User: The target is a DUF4243 domain-containing protein from Burkholderiales.

Target sequence: MTMQSVQQLDIFADSRDVMLRNDVLERLQRRDATAARTALERLAGDYPDDDTLAAMTMLVHELERATTAPFADHAALASARRHLEDEVVPAARRTLSAQTVHAWLAPCWRELSARAATLAFRGTDAENHAAPLWLLAGDWAAARDAVEGIESWWRIPAPLAWMTEARYRAAGLDTAWPLLAELAWLAPVRFAALLSALGDASLDTLRRRFDAAFPGTGEVDDYAWFPAWLLVVKPALAGQLGEARVQRDRAASRATALLGEILRREHEGDQHELVSLRQAFSRMHAGLFEAYMATRNVQHR

Starting minibinder sequence: MSELQIKFQANAYLAQHAIYRAKTLEDIEIARKLMEKLAASYEELKREGKLTPELEALFEKVKREYEERVKEVREEAARS

Structure prediction before any mutation:
Amino acid sequence: MTMQSVQQLDIFADSRDVMLRNDVLERLQRRDATAARTALERLAGDYPDDDTLAAMTMLVHELERATTAPFADHAALASARRHLEDEVVPAARRTLSAQTVHAWLAPCWRELSARAATLAFRGTDAENHAAPLWLLAGDWAAARDAVEGIESWWRIPAPLAWMTEARYRAAGLDTAWPLLAELAWLAPVRFAALLSALGDASLDTLRRRFDAAFPGTGEVDDYAWFPAWLLVVKPALAGQLGEARVQRDRAASRATALLGEILRREHEGDQHELVSLRQAFSRMHAGLFEAYMATRNVQHR
Amino acid sequence: MSELQIKFQANAYLAQHAIYRAKTLEDIEIARKLMEKLAASYEELKREGKLTPELEALFEKVKREYEERVKEVREEAARS
């Protein structure tokens, strides 16, 4: 026995329950259901009161029950989703390291997503659809494909948010700007939640600037004006924001389009109707108009 | 992300928005009301077993930011 082997034995000989727990963890990490069950049975046999057994048992059961059977209906999906969220995810967080838990859970979400593929979107029950499950699984292309199957998805807050996230994750912020603008107009609450969930450093910087500088009321509807405010502070985004589908029933969407037209005319030297257009913009949001005018008449303040 | 978690994250950002733009005692009153709404949303997450370490950290961050901003605004008002 080498000196290194003796040191390894001393470590494991100091705590047999630690060694048996590590055996279970190693097999769970490999997602080997049979080996994990065998290791779990050794731990439970030697240490029947070990406080890790309940969580480890849950994870082993999850590996053993894996299936490809499509869900029969939304209620079956809802039950499986609640089980994964309420039992499996907490067990995984207690058992696996923070660095590995998300990667271990991804196949669980992928399984649910694949089994949900034939269930139609229902507005009153949005979360029970394949698209948000594909996002949890990290398959951005599958999430996009699932959203594209929803009729007029860009007019519905939840599918629009799912497509925005999928595009951001797959191809980055520059490709997501049109959908981010549409989401801000359509559903400011979901827009705010999405900004938090994305965790993008550039978006976070812009959000903090918006929070500090936007001349609003402090209500959720302020975020509907984020795209128009972006044009004031970052007019270079006019091209990307101009690709957004205008929502004529939303003042903030009309104002973004109007400011884009104003900026285009200024760039091209076209003074025709510019005063009228500026007056129309001012009526839509007086405070934002003042911020826009400050950028035209730059003086040290 | 569940509907309750979406609601909480949105409330946290709304509170931060009100906190960061606050300059007057009236602005602080708006932020205070949003902090109450955020706290209620936090307790709902706890009751439903949907609270995560990430959301706990967000709540504590927003609370610290609120307390700091209240102090700043009150000190500025006292100098006037």

Advisor: Every structure and binding effect discussed here is predicted by computation rather than measured.

User: What happens with Ser2 to Thr and Arg21 to Lys in the binder?

Advisor: Computed binding goes down, so the starting design remains the incumbent. Ser2, in a loop, only grazes target Glu127, while Arg21, on helix 1, hydrogen-bonds to the backbone of target Gly216. The variant has no reliable modelled placement, so its contacts are unknown, and neither substitution can be blamed alone.

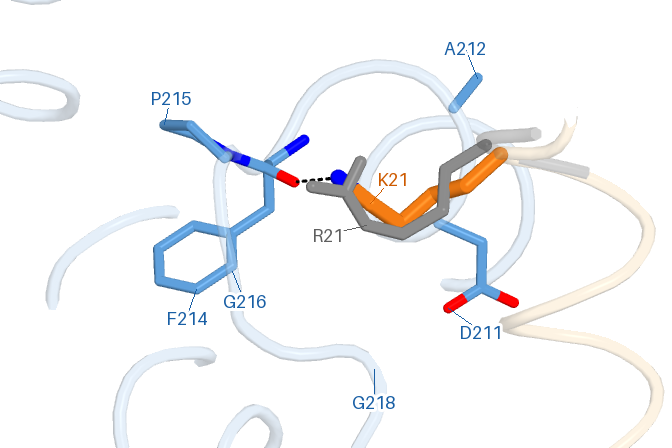
Arg21 to Lys near target Gly216 and Gly218, with the old side chain gray, the new one orange and target residues blue. In every panel, a dashed line is a polar contact in that particular model; only those that persist from model to model count as bonds in the text.

User: How about Ala10 to Arg with Arg21 to Ile?

Advisor: The predicted effect is negative, and the incumbent stays. Ala10, on helix 1, rests against target Val189. Arginine might crowd that spot, and isoleucine cannot make Arg21's side-chain hydrogen bond, but both explanations are tentative because the variant's position on the target is uncertain.

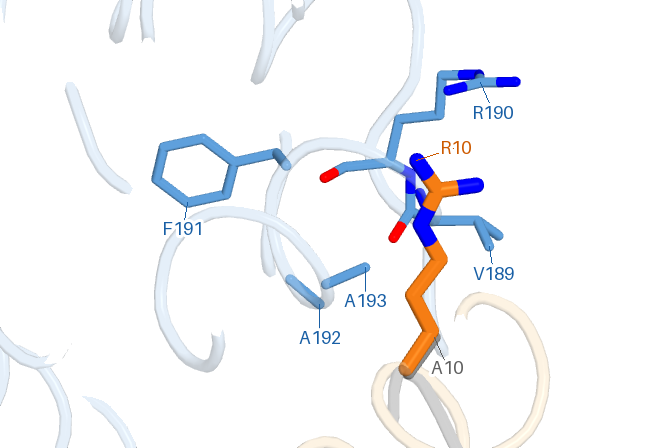
Ala10 to Arg, with the variant laid onto the earlier design's pose, near target Val189 and Ala193.

User: And Gln9 to Lys with Tyr13 to Ala?

Advisor: This variant is expected to be a stronger binder and becomes the incumbent. On helix 1, Gln9 lies against target Ala193 and Ser196, whereas Lys9 just brushes Ala193. Tyr13 touches target Ala192, Leu195, Ser196 and Arg207; Ala13 keeps Ala192 and makes a backbone hydrogen bond to Arg207. Elsewhere, binder Gln16 gains a hydrogen bond to target Ser196, and binder Ile6 leaves Ala193. With packing reduced, the contacts do not clearly explain the gain, and neither substitution can take sole credit.

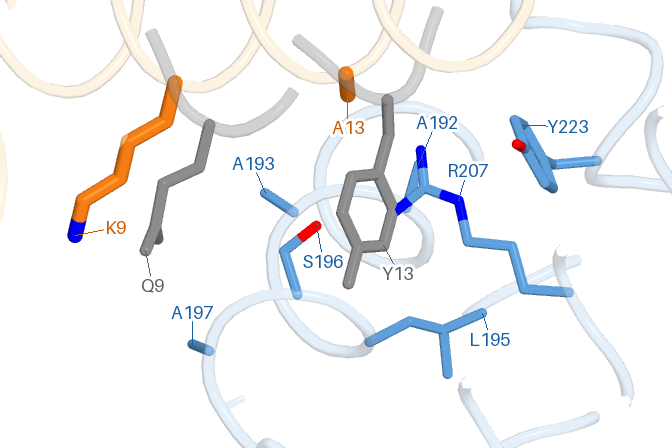
Tyr13 to Ala and Gln9 to Lys, with target Ala192, Ala193, Ser196 and Arg207.

User: What does Leu34 to Arg do?

Advisor: Computed binding goes up sharply, and Arg34 is carried forward. Leu34, on helix 2, has no lasting contact with the target. Arginine hydrogen-bonds to the backbone of target Gly218 and forms a salt bridge with Glu219. Its length and positive charge probably suit this acidic loop, outweighing the loss of binder Gln16's bond to target Ser196.

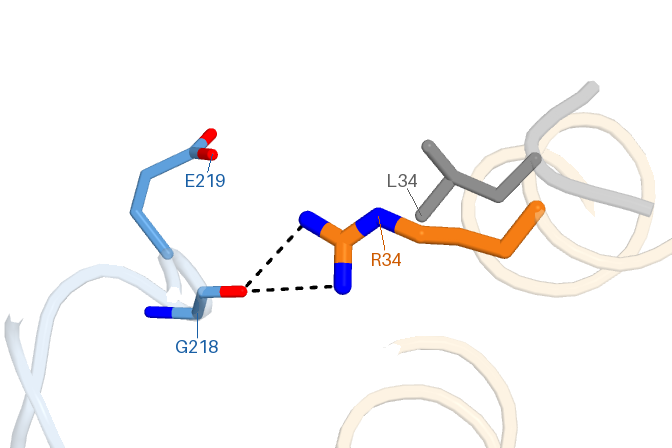
Leu34 to Arg, with target Gly218 and Glu219.

User: What about Arg21 to His?

Advisor: It is predicted to destabilize the complex greatly, so Arg21 stays. In the incumbent, arginine bonds to the backbone of target Gly216 and leans on Gly218. The histidine variant cannot be placed with confidence. Since the lysine and isoleucine variants also fare worse, this loop may need arginine's combination of reach and hydrogen-bond donors.

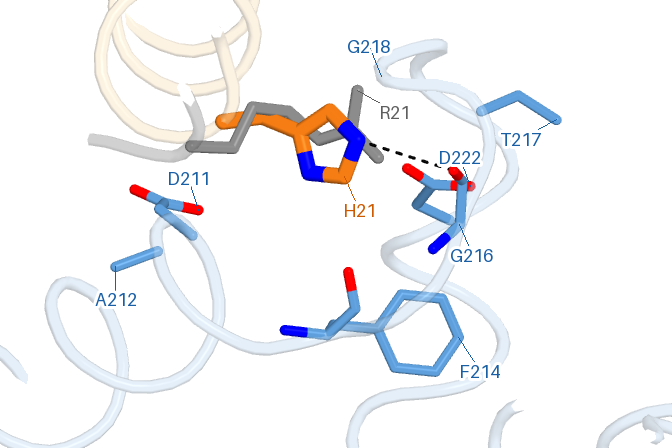
Arg21 to His, with target Gly216, Thr217 and Gly218.

User: How does Lys9 to Ala fare?

Advisor: The predicted effect is positive, making this the incumbent. Both residues contact target Ala193, but Ala9 adds a backbone hydrogen bond to Ser196. Binder Met1 also settles against target Ala197, while binder Glu54 loses its salt bridge to target Arg93. An uncharged side chain may fit this alanine-rich stretch of helix better.

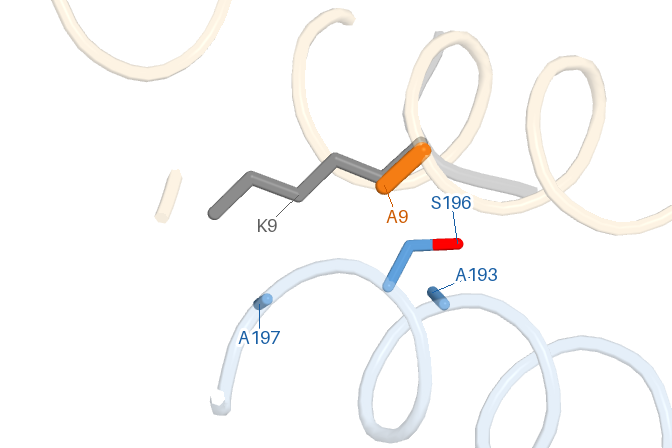
Lys9 to Ala, with target Ala193, Ser196 and Ala197.

User: And Ala9 to Leu together with Tyr20 to Phe?

Advisor: The pair is predicted to stabilize the complex, and both are kept. Leu9 retains the backbone bond and extends its packing from target Ala193 to Ser196 and Ala197. Phe20, also on helix 1, lies against target Arg208 and Asp211 just as tyrosine does. Leucine's broader coverage is a plausible cause, but removing the hydroxyl could also contribute.

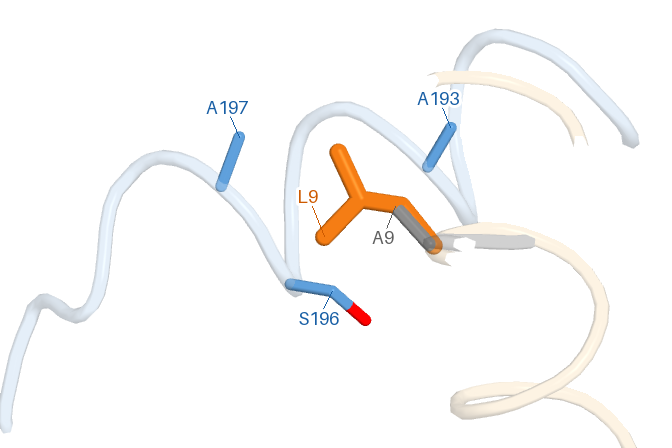
Ala9 to Leu, with target Ala193, Ser196 and Ala197.

User: What comes of Ala13 to Leu with Leu14 to Ala?

Advisor: Computed binding is about the same, so the incumbent holds. Ala13 touches target Ala192 and now makes a backbone hydrogen bond to Tyr223. Leu13 lacks that bond but contacts Ala192, Leu195, Arg207 and Tyr223. Next door, Ala14 gives up most of Leu14's contact with target Val220, while binder Ala10 gains contact with target Val189. Gains and losses may cancel, or neither substitution may matter much.

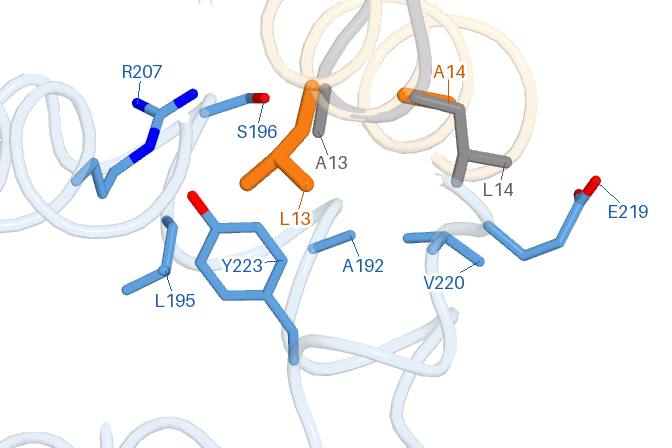
Ala13 to Leu and Leu14 to Ala, with target Ala192, Leu195, Val220 and Tyr223.

User: What about Leu14 to Val alone?

Advisor: The predicted effect is neutral, and Leu14 stays. Either side chain meets target Val220, suggesting that a smaller hydrophobic residue suffices. Binder Ala13 loses its bond to target Tyr223, and target Arg208 loses its salt bridge with binder Glu65 and has binder Lys61 nearby, all without evident net cost.

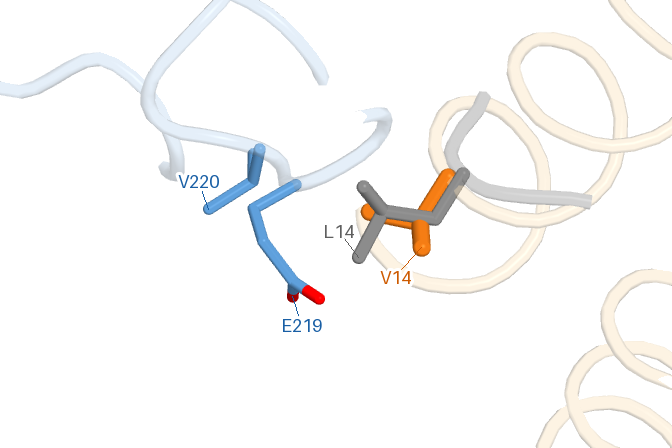
Leu14 to Val, with target Glu219 and Val220.

User: And Gln16 to Asp?

Advisor: Computed binding holds roughly level, leaving the incumbent in place. Gln16, on helix 1, rests against target Arg207 and hydrogen-bonds to it; aspartate makes a salt bridge instead. The charge attraction may only repay the lost packing and the cost of shedding water.

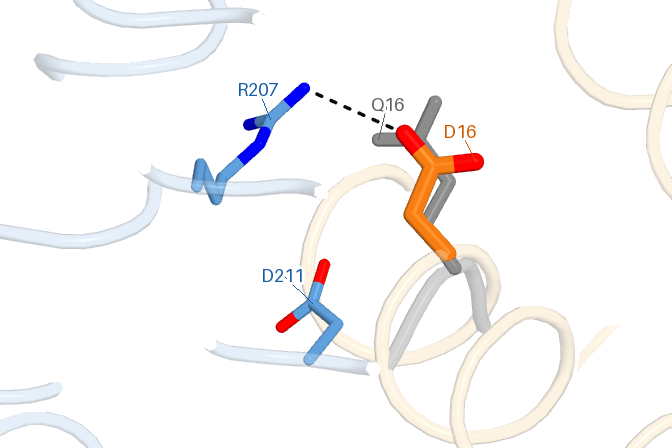
Gln16 to Asp, with target Arg207 and Asp211.

User: What does Ala13 to Phe do?

Advisor: The variant is expected to bind about as well as the incumbent and is not adopted. The ring keeps target Ala192 and adds packing with Leu195, Arg207 and Tyr223, while the backbone bond moves from Tyr223 to Arg207. Binder Glu3 pairs with target Arg190, and binder His17 gains a bond to Tyr223 but leaves target Phe210. Binder Lys61 nears the like-charged target Arg208. There seems to be room for bulk, but no clear reward.

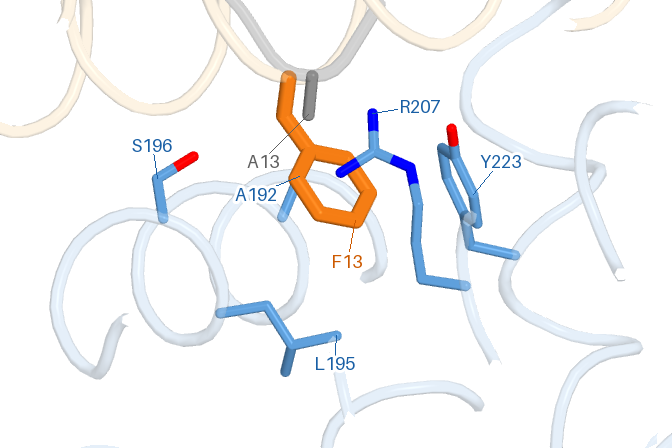
Ala13 to Phe, with target Ala192, Leu195, Arg207 and Tyr223.

User: How about His17 to Val?

Advisor: This is expected to be a much weaker binder, so His17 stays. From helix 1, histidine hydrogen-bonds to target Asp211 and Asp222 and nestles among Phe210, Asp211, Gly218 and Tyr223. Valine loses both bonds and the Phe210 contact. Binder Leu9 and Ala13 also lose their backbone bonds, and Ala13 leaves target Ala192. The aspartates probably need a polar partner, which may also help seat the helix.

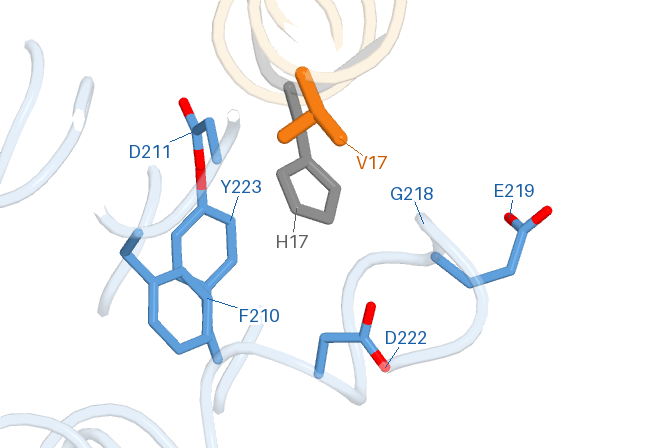
His17 to Val, with target Phe210, Asp211, Asp222 and Tyr223.

User: And Leu9 to Phe?

Advisor: Predicted stability is essentially unchanged, and Leu9 remains. Phenylalanine covers the same target residues, Ala193, Ser196 and Ala197, and keeps the backbone bond to Ser196. Leucine apparently already covers what this patch offers.

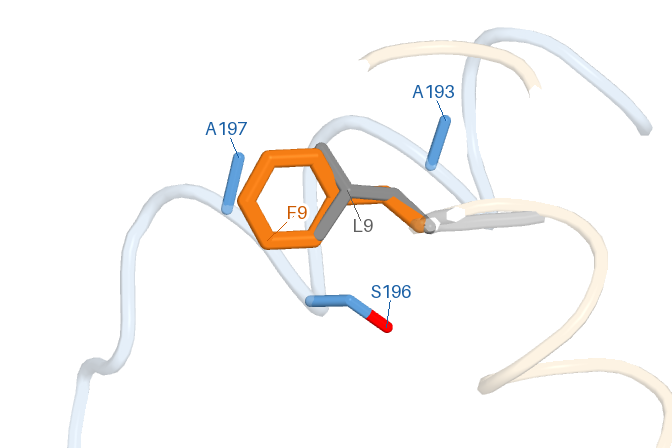
Leu9 to Phe, with target Ala193, Ser196 and Ala197.

User: What if Leu9 to Phe and Gln16 to Asp are combined?

Advisor: Computed binding stays about the same, so neither is carried forward. Phe9 reproduces leucine's contacts, and Asp16 trades glutamine's hydrogen bond and packing for a salt bridge with target Arg207. Binder Lys61 comes near target Arg207 and Arg208, where repulsion might offset any benefit.

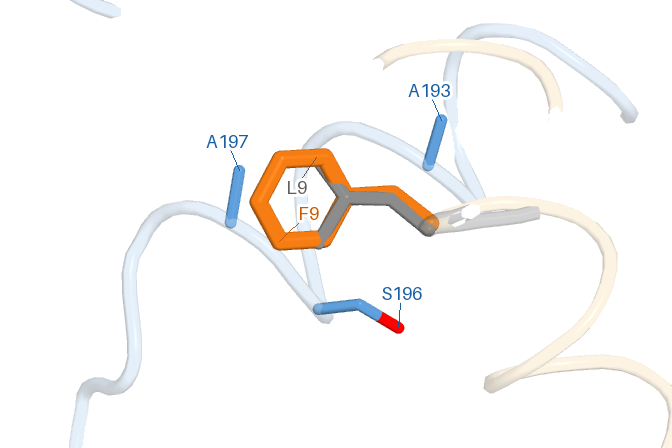
Leu9 to Phe in the combined variant, with target Ala193, Ser196 and Ala197.

User: Which design is best overall?

Advisor: It is the incumbent carrying Gln9 to Leu, Tyr13 to Ala, Tyr20 to Phe and Leu34 to Arg. It is expected to be a far stronger binder than the start, and its interface is modelled with confidence.

Its sequence is: MSELQIKFLANAALAQHAIFRAKTLEDIEIARKRMEKLAASYEELKREGKLTPELEALFEKVKREYEERVKEVREEAARS

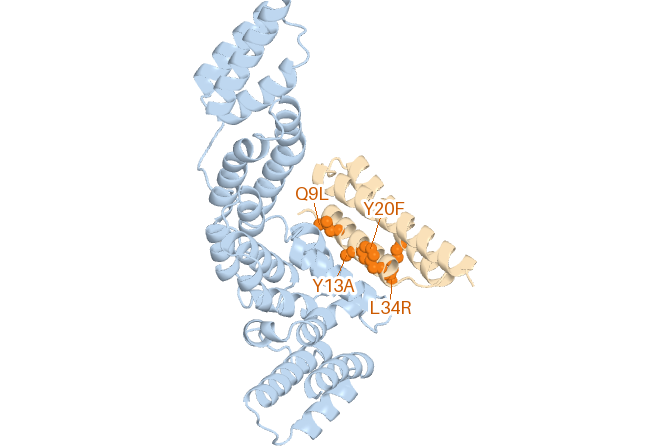
The whole final complex, with the target pale blue, the binder pale orange and side chains that differ from the start as orange spheres.

User: What does this target want from a binder?

Advisor: The predictions chiefly favor hydrogen-bond donors facing its acidic loop region: binder His17 for target Asp211 and Asp222, Arg21 for the Gly216 backbone, and Arg34 for Gly218 and Glu219.

Along binder helix 1, they favor a nonpolar residue at position 9, where leucine and phenylalanine do equally well against target Ala193 and Ala197. Alanine suffices at 13, leucine or valine serves at 14 beside target Val220, and glutamine or aspartate at 16 can partner target Arg207. Phenylalanine fits at 20, though its own contribution is unresolved.

The predictions argue against lysine at 9, valine at 17 and replacing Arg21. Extra bulk or a salt bridge at a site that is already engaged need not raise computed binding.